# Designing a minibinder against TsaE

The target is TsaE, the tRNA threonylcarbamoyladenosine biosynthesis protein, from Actinomycetota.

Target sequence, possibly one domain of the protein: MAATMHTKGFSATMGCGRALAPLLAAGDVLLLSGDLGAGKTQLTKGIAEGLGVVEPITSPTFNILLVHEGRIPLYHFDLYRLDHAAQLEDLDYWATIEADGVAVVEWGDRFAEARPLDGIAVTLTIEGDDERCISLEPLGERGRELAEAWALACRGLEGVG

Starting binder, 63 residues: MRRRELKGKVILKITDDGSRALITDPDGNKYLFNLDKEEEEREAKEFLKEYDADDIEIEYIKR

Co-folded model of the target and the binder:
Amino acid sequence: MAATMHTKGFSATMGCGRALAPLLAAGDVLLLSGDLGAGKTQLTKGIAEGLGVVEPITSPTFNILLVHEGRIPLYHFDLYRLDHAAQLEDLDYWATIEADGVAVVEWGDRFAEARPLDGIAVTLTIEGDDERCISLEPLGERGRELAEAWALACRGLEGVG
Amino acid sequence: MRRRELKGKVILKITDDGSRALITDPDGNKYLFNLDKEEEEREAKEFLKEYDADDIEIEYIKR
Repeated sequence: MAATMHTKGFSATMGCGRALAPLLAAGDVLLLSGDLGAGKTQLTKGIAEGLGVVEPITSPTFNILLVHEGRIPLYHFDLYRLDHAAQLEDLDYWATIEADGVAVVEWGDRFAEARPLDGIAVTLTIEGDDERCISLEPLGERGRELAEAWALACRGLEGVG
Repeated sequence: MRRRELKGKVILKITDDGSRALITDPDGNKYLFNLDKEEEEREAKEFLKEYDADDIEIEYIKR
């Protein structure tokens, strides 16, 4: 069952990311989609903070994958620079996704071939000046379990409705 | 101050037509450069200058 969360303000979107982090296990995948300014990076920063990543989350020029150490490894993909799906093999995308950490894939809807059997497709939509909608499409049984737990954990957070 | 033993291998994947380079640094970070663009070719060369040639493994891949 799909779930939807509404955030008001930058801090609320990051708060949702922090609330997700303790629920994450190795092999979990989040595919993030949404327009520029919709909050993909803010959500990722919240997740990274919740995992105990101590370095800032950045987007260096030319990056496709940044590897961060936290409670479990965080594999932060950005597929924007890729031209076609065949390049996923060149990146060892599937081997990385299925390894020992959690993957957050910005522009994850860019290629259907990037879609895992289990995970969550997360769409961030701008609803107003500082209002965002976070829509969760669970993928597989693990994705359904995680999406339900995440939505529950976000209830009652400041700025989340 | 000197951390030479902490540096690992860099993997450089170049397309067989020479148009793109995918560089994996010792921490596993990956960067994509479009070598048809002069600025990106320069940035890729600057990236690789930090490593000894013996530490760079080159692989050729399909376009």

The site includes the target's Ile64 to Val67 strand, the loop before it with Phe62, and a stretch of loops and helix from Arg81 to Asp92. All structures and binding changes described here are a computer model's predictions, not experimental observations. Each trial makes swaps in the reference, meaning the best design so far, and is compared with it.

## Strands 1 to 3

Problem: What does K13E do in the binder's first strand?

Solution: The modelled interaction gets much weaker. Lys13 hydrogen-bonds to the backbone of target Asp90 and forms a salt bridge with target Asp92. Glu13 does neither, and binder Leu22 also loses contact with Asp90. An acid is probably a poor neighbour for two aspartates.

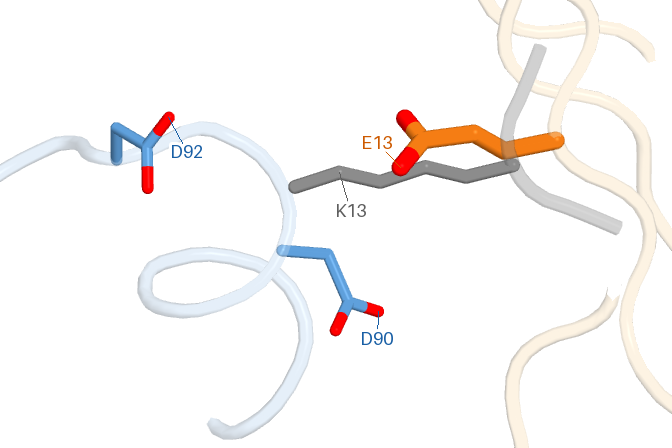
K13E beside target Asp90 and Asp92, with the old side chain gray, the new one orange and target residues blue. These views use one predicted model apiece and draw its polar contacts as dashes; a bond that most other predictions lack is treated as absent in the text.

Problem: How does L22V/G28F/N29M/L32G fare in strands 2 and 3?

Solution: It comes out far behind in the prediction, with no reliable placement on the target. In the reference, Leu22 rests against target Asp90 and Leu91, and Leu32 against target Ile64 and Arg81. Shrinking both may strip away useful hydrophobic surface, though the changes at 28 and 29 could also matter.

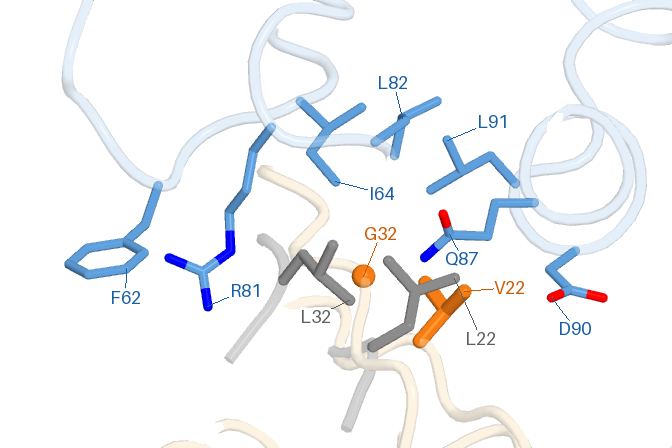
L32G and L22V with target Phe62, Ile64, Arg81, Asp90 and Leu91.

Problem: What follows from G28V/N29E/K30H/N34D, all in strand 3?

Solution: The binder is far less likely to bind, by the model, which cannot dock it convincingly. In the reference, Asn29 hydrogen-bonds to the backbone of target Val67, and Lys30 pairs its backbone with target Ile64 and Leu65. The swaps may disturb this strand pairing, but none can be singled out.

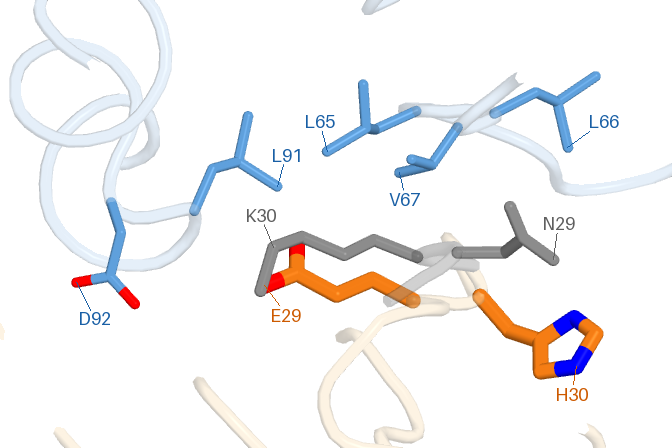
K30H and N29E laid onto the reference pose, near target Leu65, Leu66, Val67 and Leu91.

## The helix and the strand pairing

Problem: What happens with E40K in the binder's helix?

Solution: The modelled interaction weakens sharply. Glu40 lies against target Phe62 and forms a salt bridge with target Arg81, whereas Lys40 holds no lasting contact. Binder Glu43 also leaves Phe62, and a new contact between binder Arg20 and target Asp83 does not compensate. Replacing attraction to Arg81 with a like charge is the likely cause.

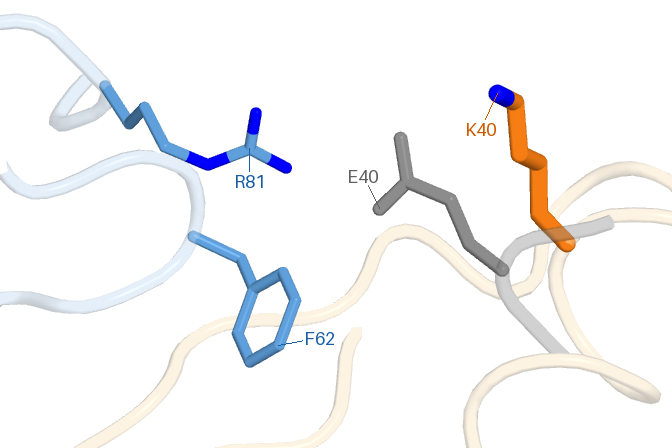
E40K with target Phe62 and Arg81.

Problem: How does R20I/K30R/E40R/R63K compare with the reference?

Solution: It falls far behind in the prediction, and the binder shifts position. Arg30 keeps the strand pairing and adds hydrogen bonds to target Thr96 and the Leu91 backbone, while Ile20 reaches target Asp90. However, Arg40 loses target Phe62 and Arg81, and Lys63 finds no stable partner. The charge reversal echoes E40K, though it is not isolated here.

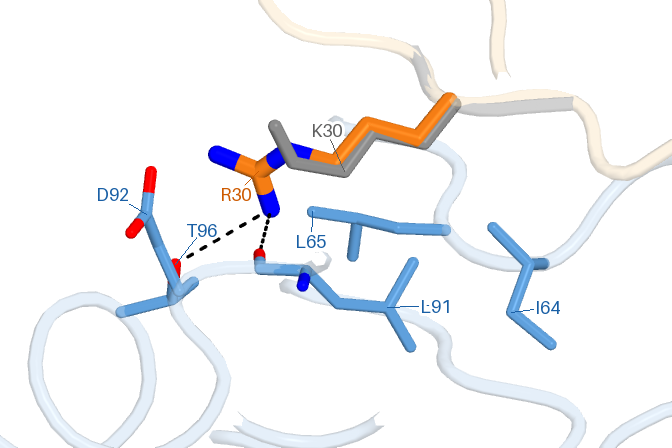
K30R with target Ile64, Leu65, Leu91 and Thr96.

Problem: What is the effect of N29D in strand 3?

Solution: The modelled interaction gets weaker. Like Asn29, Asp29 touches target Leu66 and hydrogen-bonds to the backbone of target Val67, so the contacts do not explain the loss. A charge may be less welcome than a neutral amide beside these nonpolar residues.

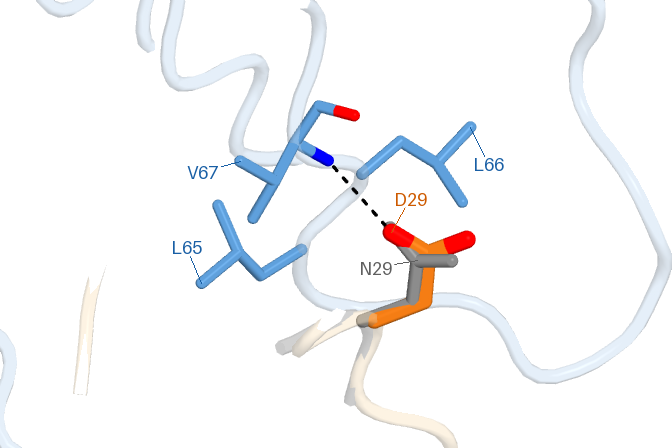
N29D with target Leu65, Leu66 and Val67.

## Strand 3 and its neighbours

Problem: What does F33W do further along this strand?

Solution: The design is much less likely to bind, by the model. Trp33 meets target Phe62 as Phe33 does, but binder Lys13 loses its hydrogen bond to target Asp90, and binder Leu32 its packing against target Arg81. Binder Arg20 and Asn34 gain contacts with target Gln87, Asp90 and Asp83. The larger ring may force a less favorable fit overall.

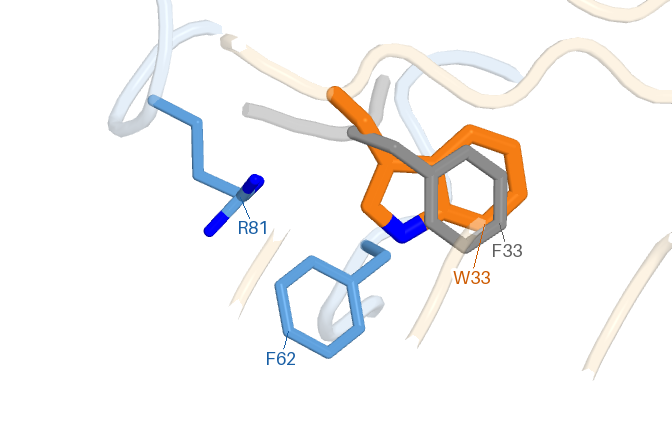
F33W with target Phe62 and Arg81.

Problem: Where does L22Q/L32F/F33Q/E43K leave the design?

Solution: It lands far behind in the prediction, without a trustworthy pose. The reference uses Phe33 and Glu43 against target Phe62, Leu22 against target Leu91, and Leu32 against target Ile64. Two glutamines in place of hydrophobic residues plausibly hurt, but the four effects cannot be separated.

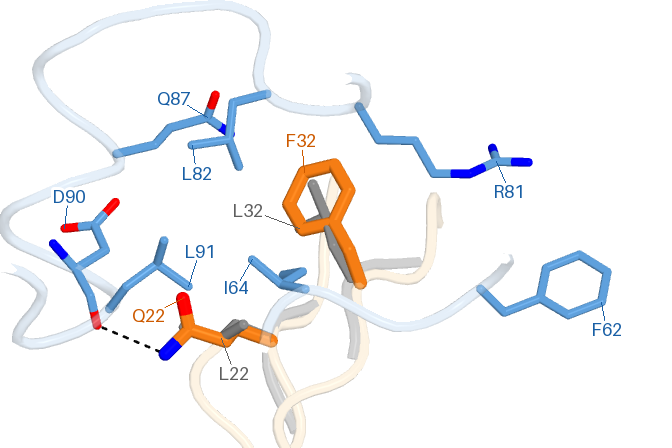
L32F and L22Q with target Phe62, Ile64, Arg81, Asp90 and Leu91.

Problem: What comes of L32V by itself?

Solution: The modelled interaction becomes much weaker. Val32 retains the backbone hydrogen bonds to target Phe62 and Arg81, and still touches target Ile64 and Arg81. These unchanged contacts leave the drop unexplained, although a shorter side chain might fill the space less well.

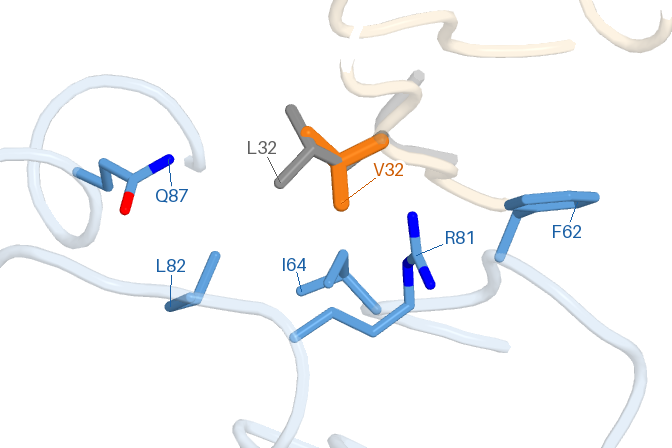
L32V with target Phe62, Ile64 and Arg81.

Problem: How does the binder respond to Y31G/N34E/E40H/I61W?

Solution: It is far less likely to bind, by the model. Tyr31 covers target Phe62 and Asn63, which Gly31 only grazes. Glu34 brings a like charge near target Asp83, and His40 keeps target Phe62 but loses the salt bridge to target Arg81. Trp61 still meets target Asp90. Several of these changes could contribute to the loss.

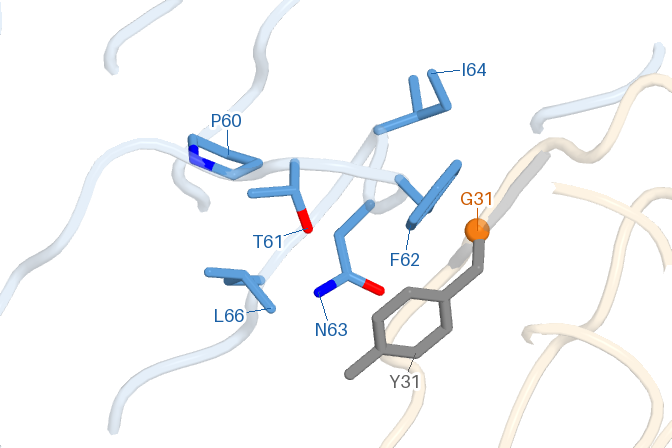
Y31G with target Phe62, Asn63 and Ile64.

## The face toward the target's Asp83 to Asp92 stretch

Problem: What does K13Y/R20K/K30Q/E43F bring?

Solution: It comes out behind in the prediction. Tyr13 gives up the bonds to target Asp90 and Asp92, while Gln30 and Phe43 preserve their predecessors' contacts. Binder Lys20 and Arg63 gain salt bridges to target Asp83 and Asp90, respectively. These may partly offset the loss of Lys13.

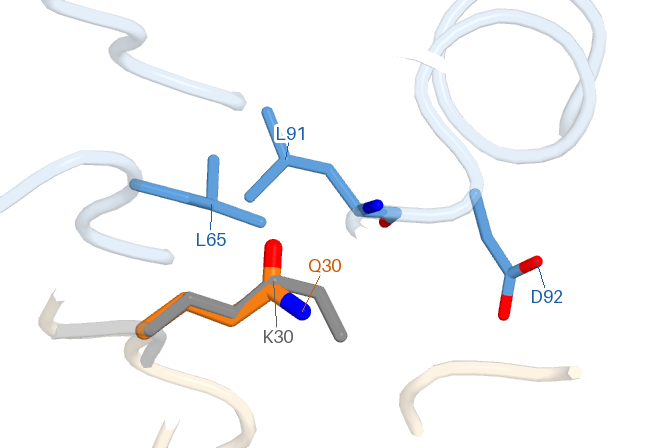
K30Q with target Leu65, Leu91 and Asp92.

Problem: What is the result of L22Y/D27W/F33E/N34A?

Solution: The design is much less likely to bind, by the model, and its position is unresolved. In the reference, Asp27 and Asn34 only brush the target, while Leu22 meets target Leu91 and Phe33 meets target Phe62. Crowding at 22 or an acid replacing the ring at 33 could be responsible.

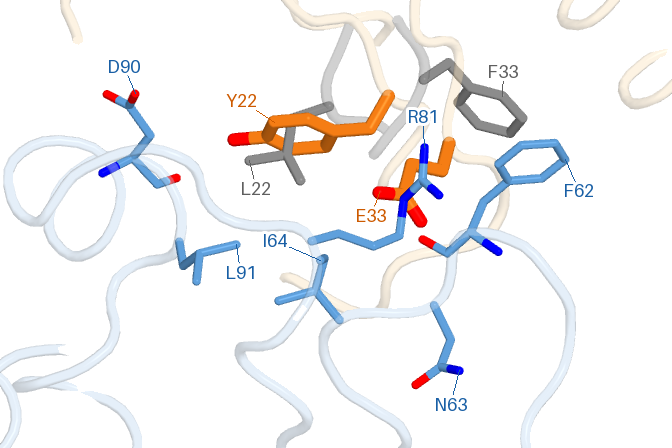
F33E and L22Y laid onto the reference pose, near target Phe62, Asp90 and Leu91.

## Around the target's Leu65 and Leu91

Problem: What does K30I do in strand 3?

Solution: The modelled interaction gets stronger, and this design becomes the reference. Ile30 keeps the backbone pairing with target Ile64 and Leu65 and, like Lys30, nestles against target Leu65 and Leu91. With the same partners, the gain is a matter of inference: an uncharged, strand-favoring side chain probably suits the two leucines better.

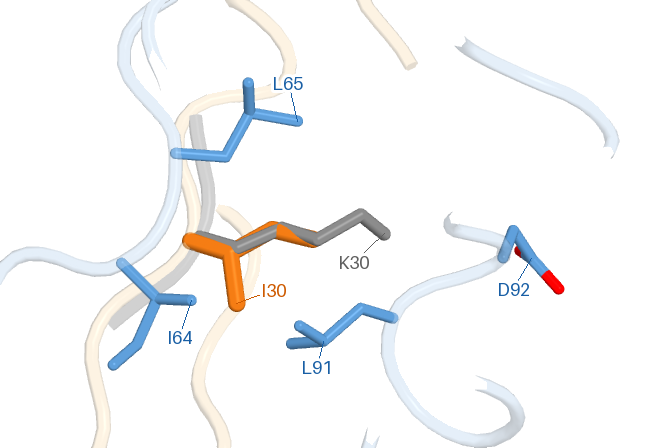
K30I with target Ile64, Leu65 and Leu91.

Problem: How does R3Y/I30T/E40N/I61S fare?

Solution: It trails far behind in the prediction. Thr30 keeps the strand pairing and target Leu91 but loses its packing against target Leu65. Asn40 releases target Phe62 and Arg81, Ser61 only skims target Asp90, and Tyr3 makes no steady contact. Binder Arg63 gains a salt bridge to Asp90, apparently too little to balance the combined losses.

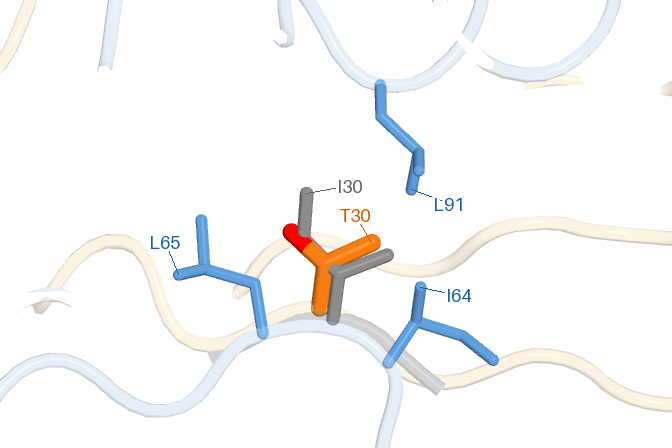
I30T with target Ile64, Leu65 and Leu91.

Problem: What happens with I30F alone?

Solution: The binder is far less likely to bind, by the model, and no dependable pose emerges. Ile30 fits against target Leu65 and Leu91 beside the paired backbones. A rigid phenyl ring may be too bulky there, which suggests that shape matters as well as hydrophobicity.

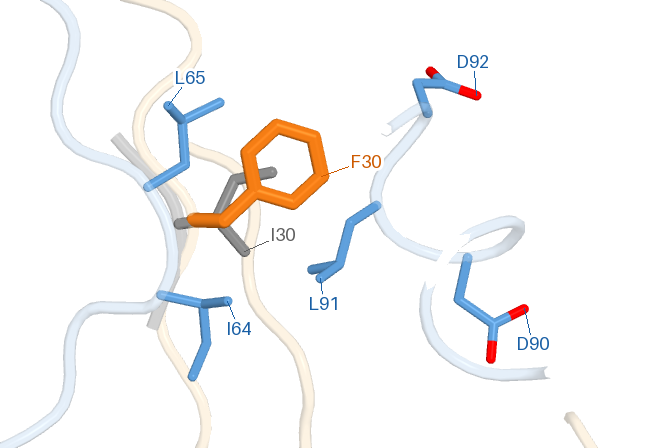
I30F with target Ile64, Leu65 and Leu91.

## Around the target's Phe62 and Asn63

Problem: What does L22I/Y31F/E39Y/E59I change?

Solution: It comes out ahead in the prediction, and all four swaps carry into the new reference. Tyr39 in the helix reaches target Phe62, where Glu39 has no steady contact. Phe31 keeps target Phe62 and Asn63, and Ile22 keeps target Leu91 while leaving Asp90. Position 59 makes no lasting contact before or after. The added aromatic packing is a plausible benefit, but no trial isolates it.

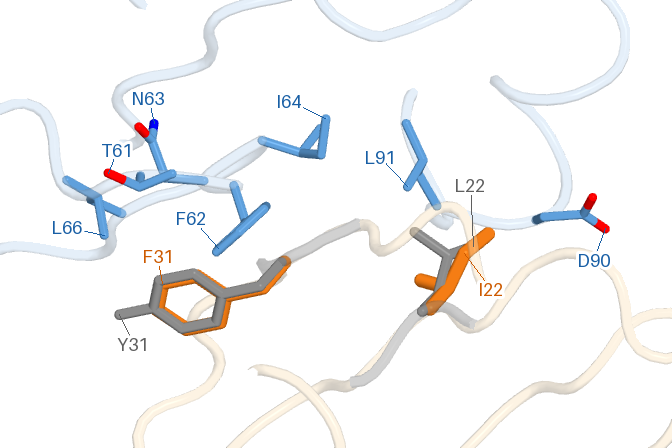
Y31F and L22I with target Phe62, Asn63, Asp90 and Leu91.

Problem: What follows from I30N/F31H/I61T/R63I?

Solution: The design drops far behind in the prediction and cannot be placed with confidence. In the reference, Ile30 contacts target Ile64, Leu65 and Leu91, Phe31 contacts target Phe62 and Asn63, and Ile61 contacts target Asp90. Making all three more polar probably erodes the packing, though their shares, and that of R63I, are unknown.

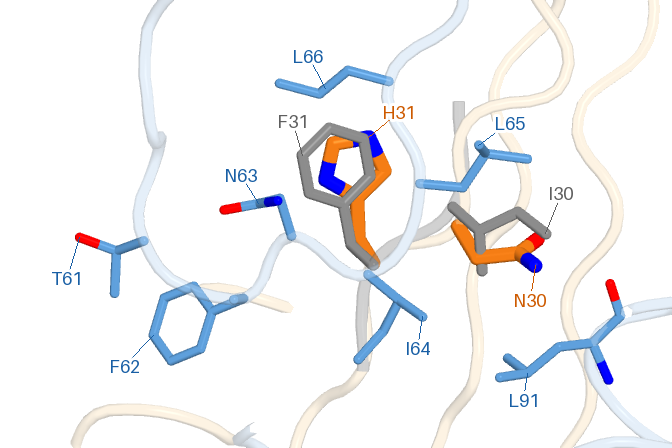
I30N and F31H laid onto the reference pose, near target Phe62, Asn63, Ile64, Leu65 and Leu91.

## The whole interface

The best design overall carries L22I/K30I/Y31F/E39Y/E59I. It comes out far ahead of the starting binder in the prediction, with a confidently modelled interface.

Final sequence: MRRRELKGKVILKITDDGSRAIITDPDGNIFLFNLDKEYEEREAKEFLKEYDADDIEIIYIKR

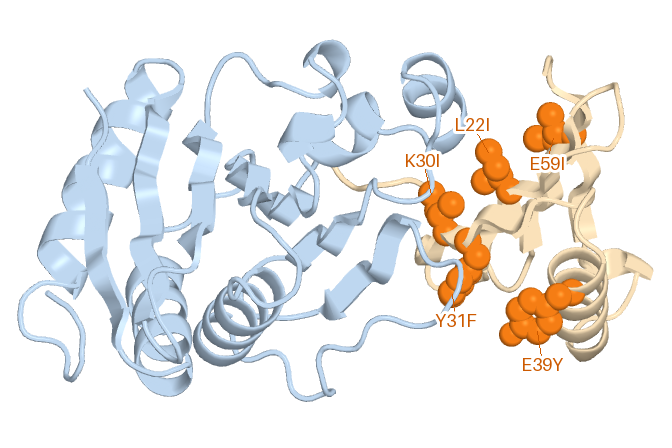
The final complex, with the target pale blue, the binder pale orange and side chains that differ from the start as orange spheres.

The predictions favor a binder strand that pairs with the target's backbone at Phe62, Ile64 and Leu65. Along it, they prefer neutral Asn29, isoleucine at 30 and leucine at 32, with aliphatic Ile22 nearby against target Leu91. Target Phe62 is surrounded by binder Phe31, Phe33 and Tyr39, together with Glu40 and Glu43.

Around this core, the model favors complementary charge: an acid at binder position 40 for target Arg81, and Lys13 by target Asp90. In the final design, binder Arg20 also forms a salt bridge with target Asp83, Ile61 rests against target Asp90, and Arg3 reaches target Tyr75 and Thr96.

The predictions argue against reversing the binder's charges at 13 or 40, or adding an acid at 29. They also disfavor phenylalanine at 30, valine at 32 and tryptophan at 33, so hydrophobic side chains appear to need the right size and shape for each position.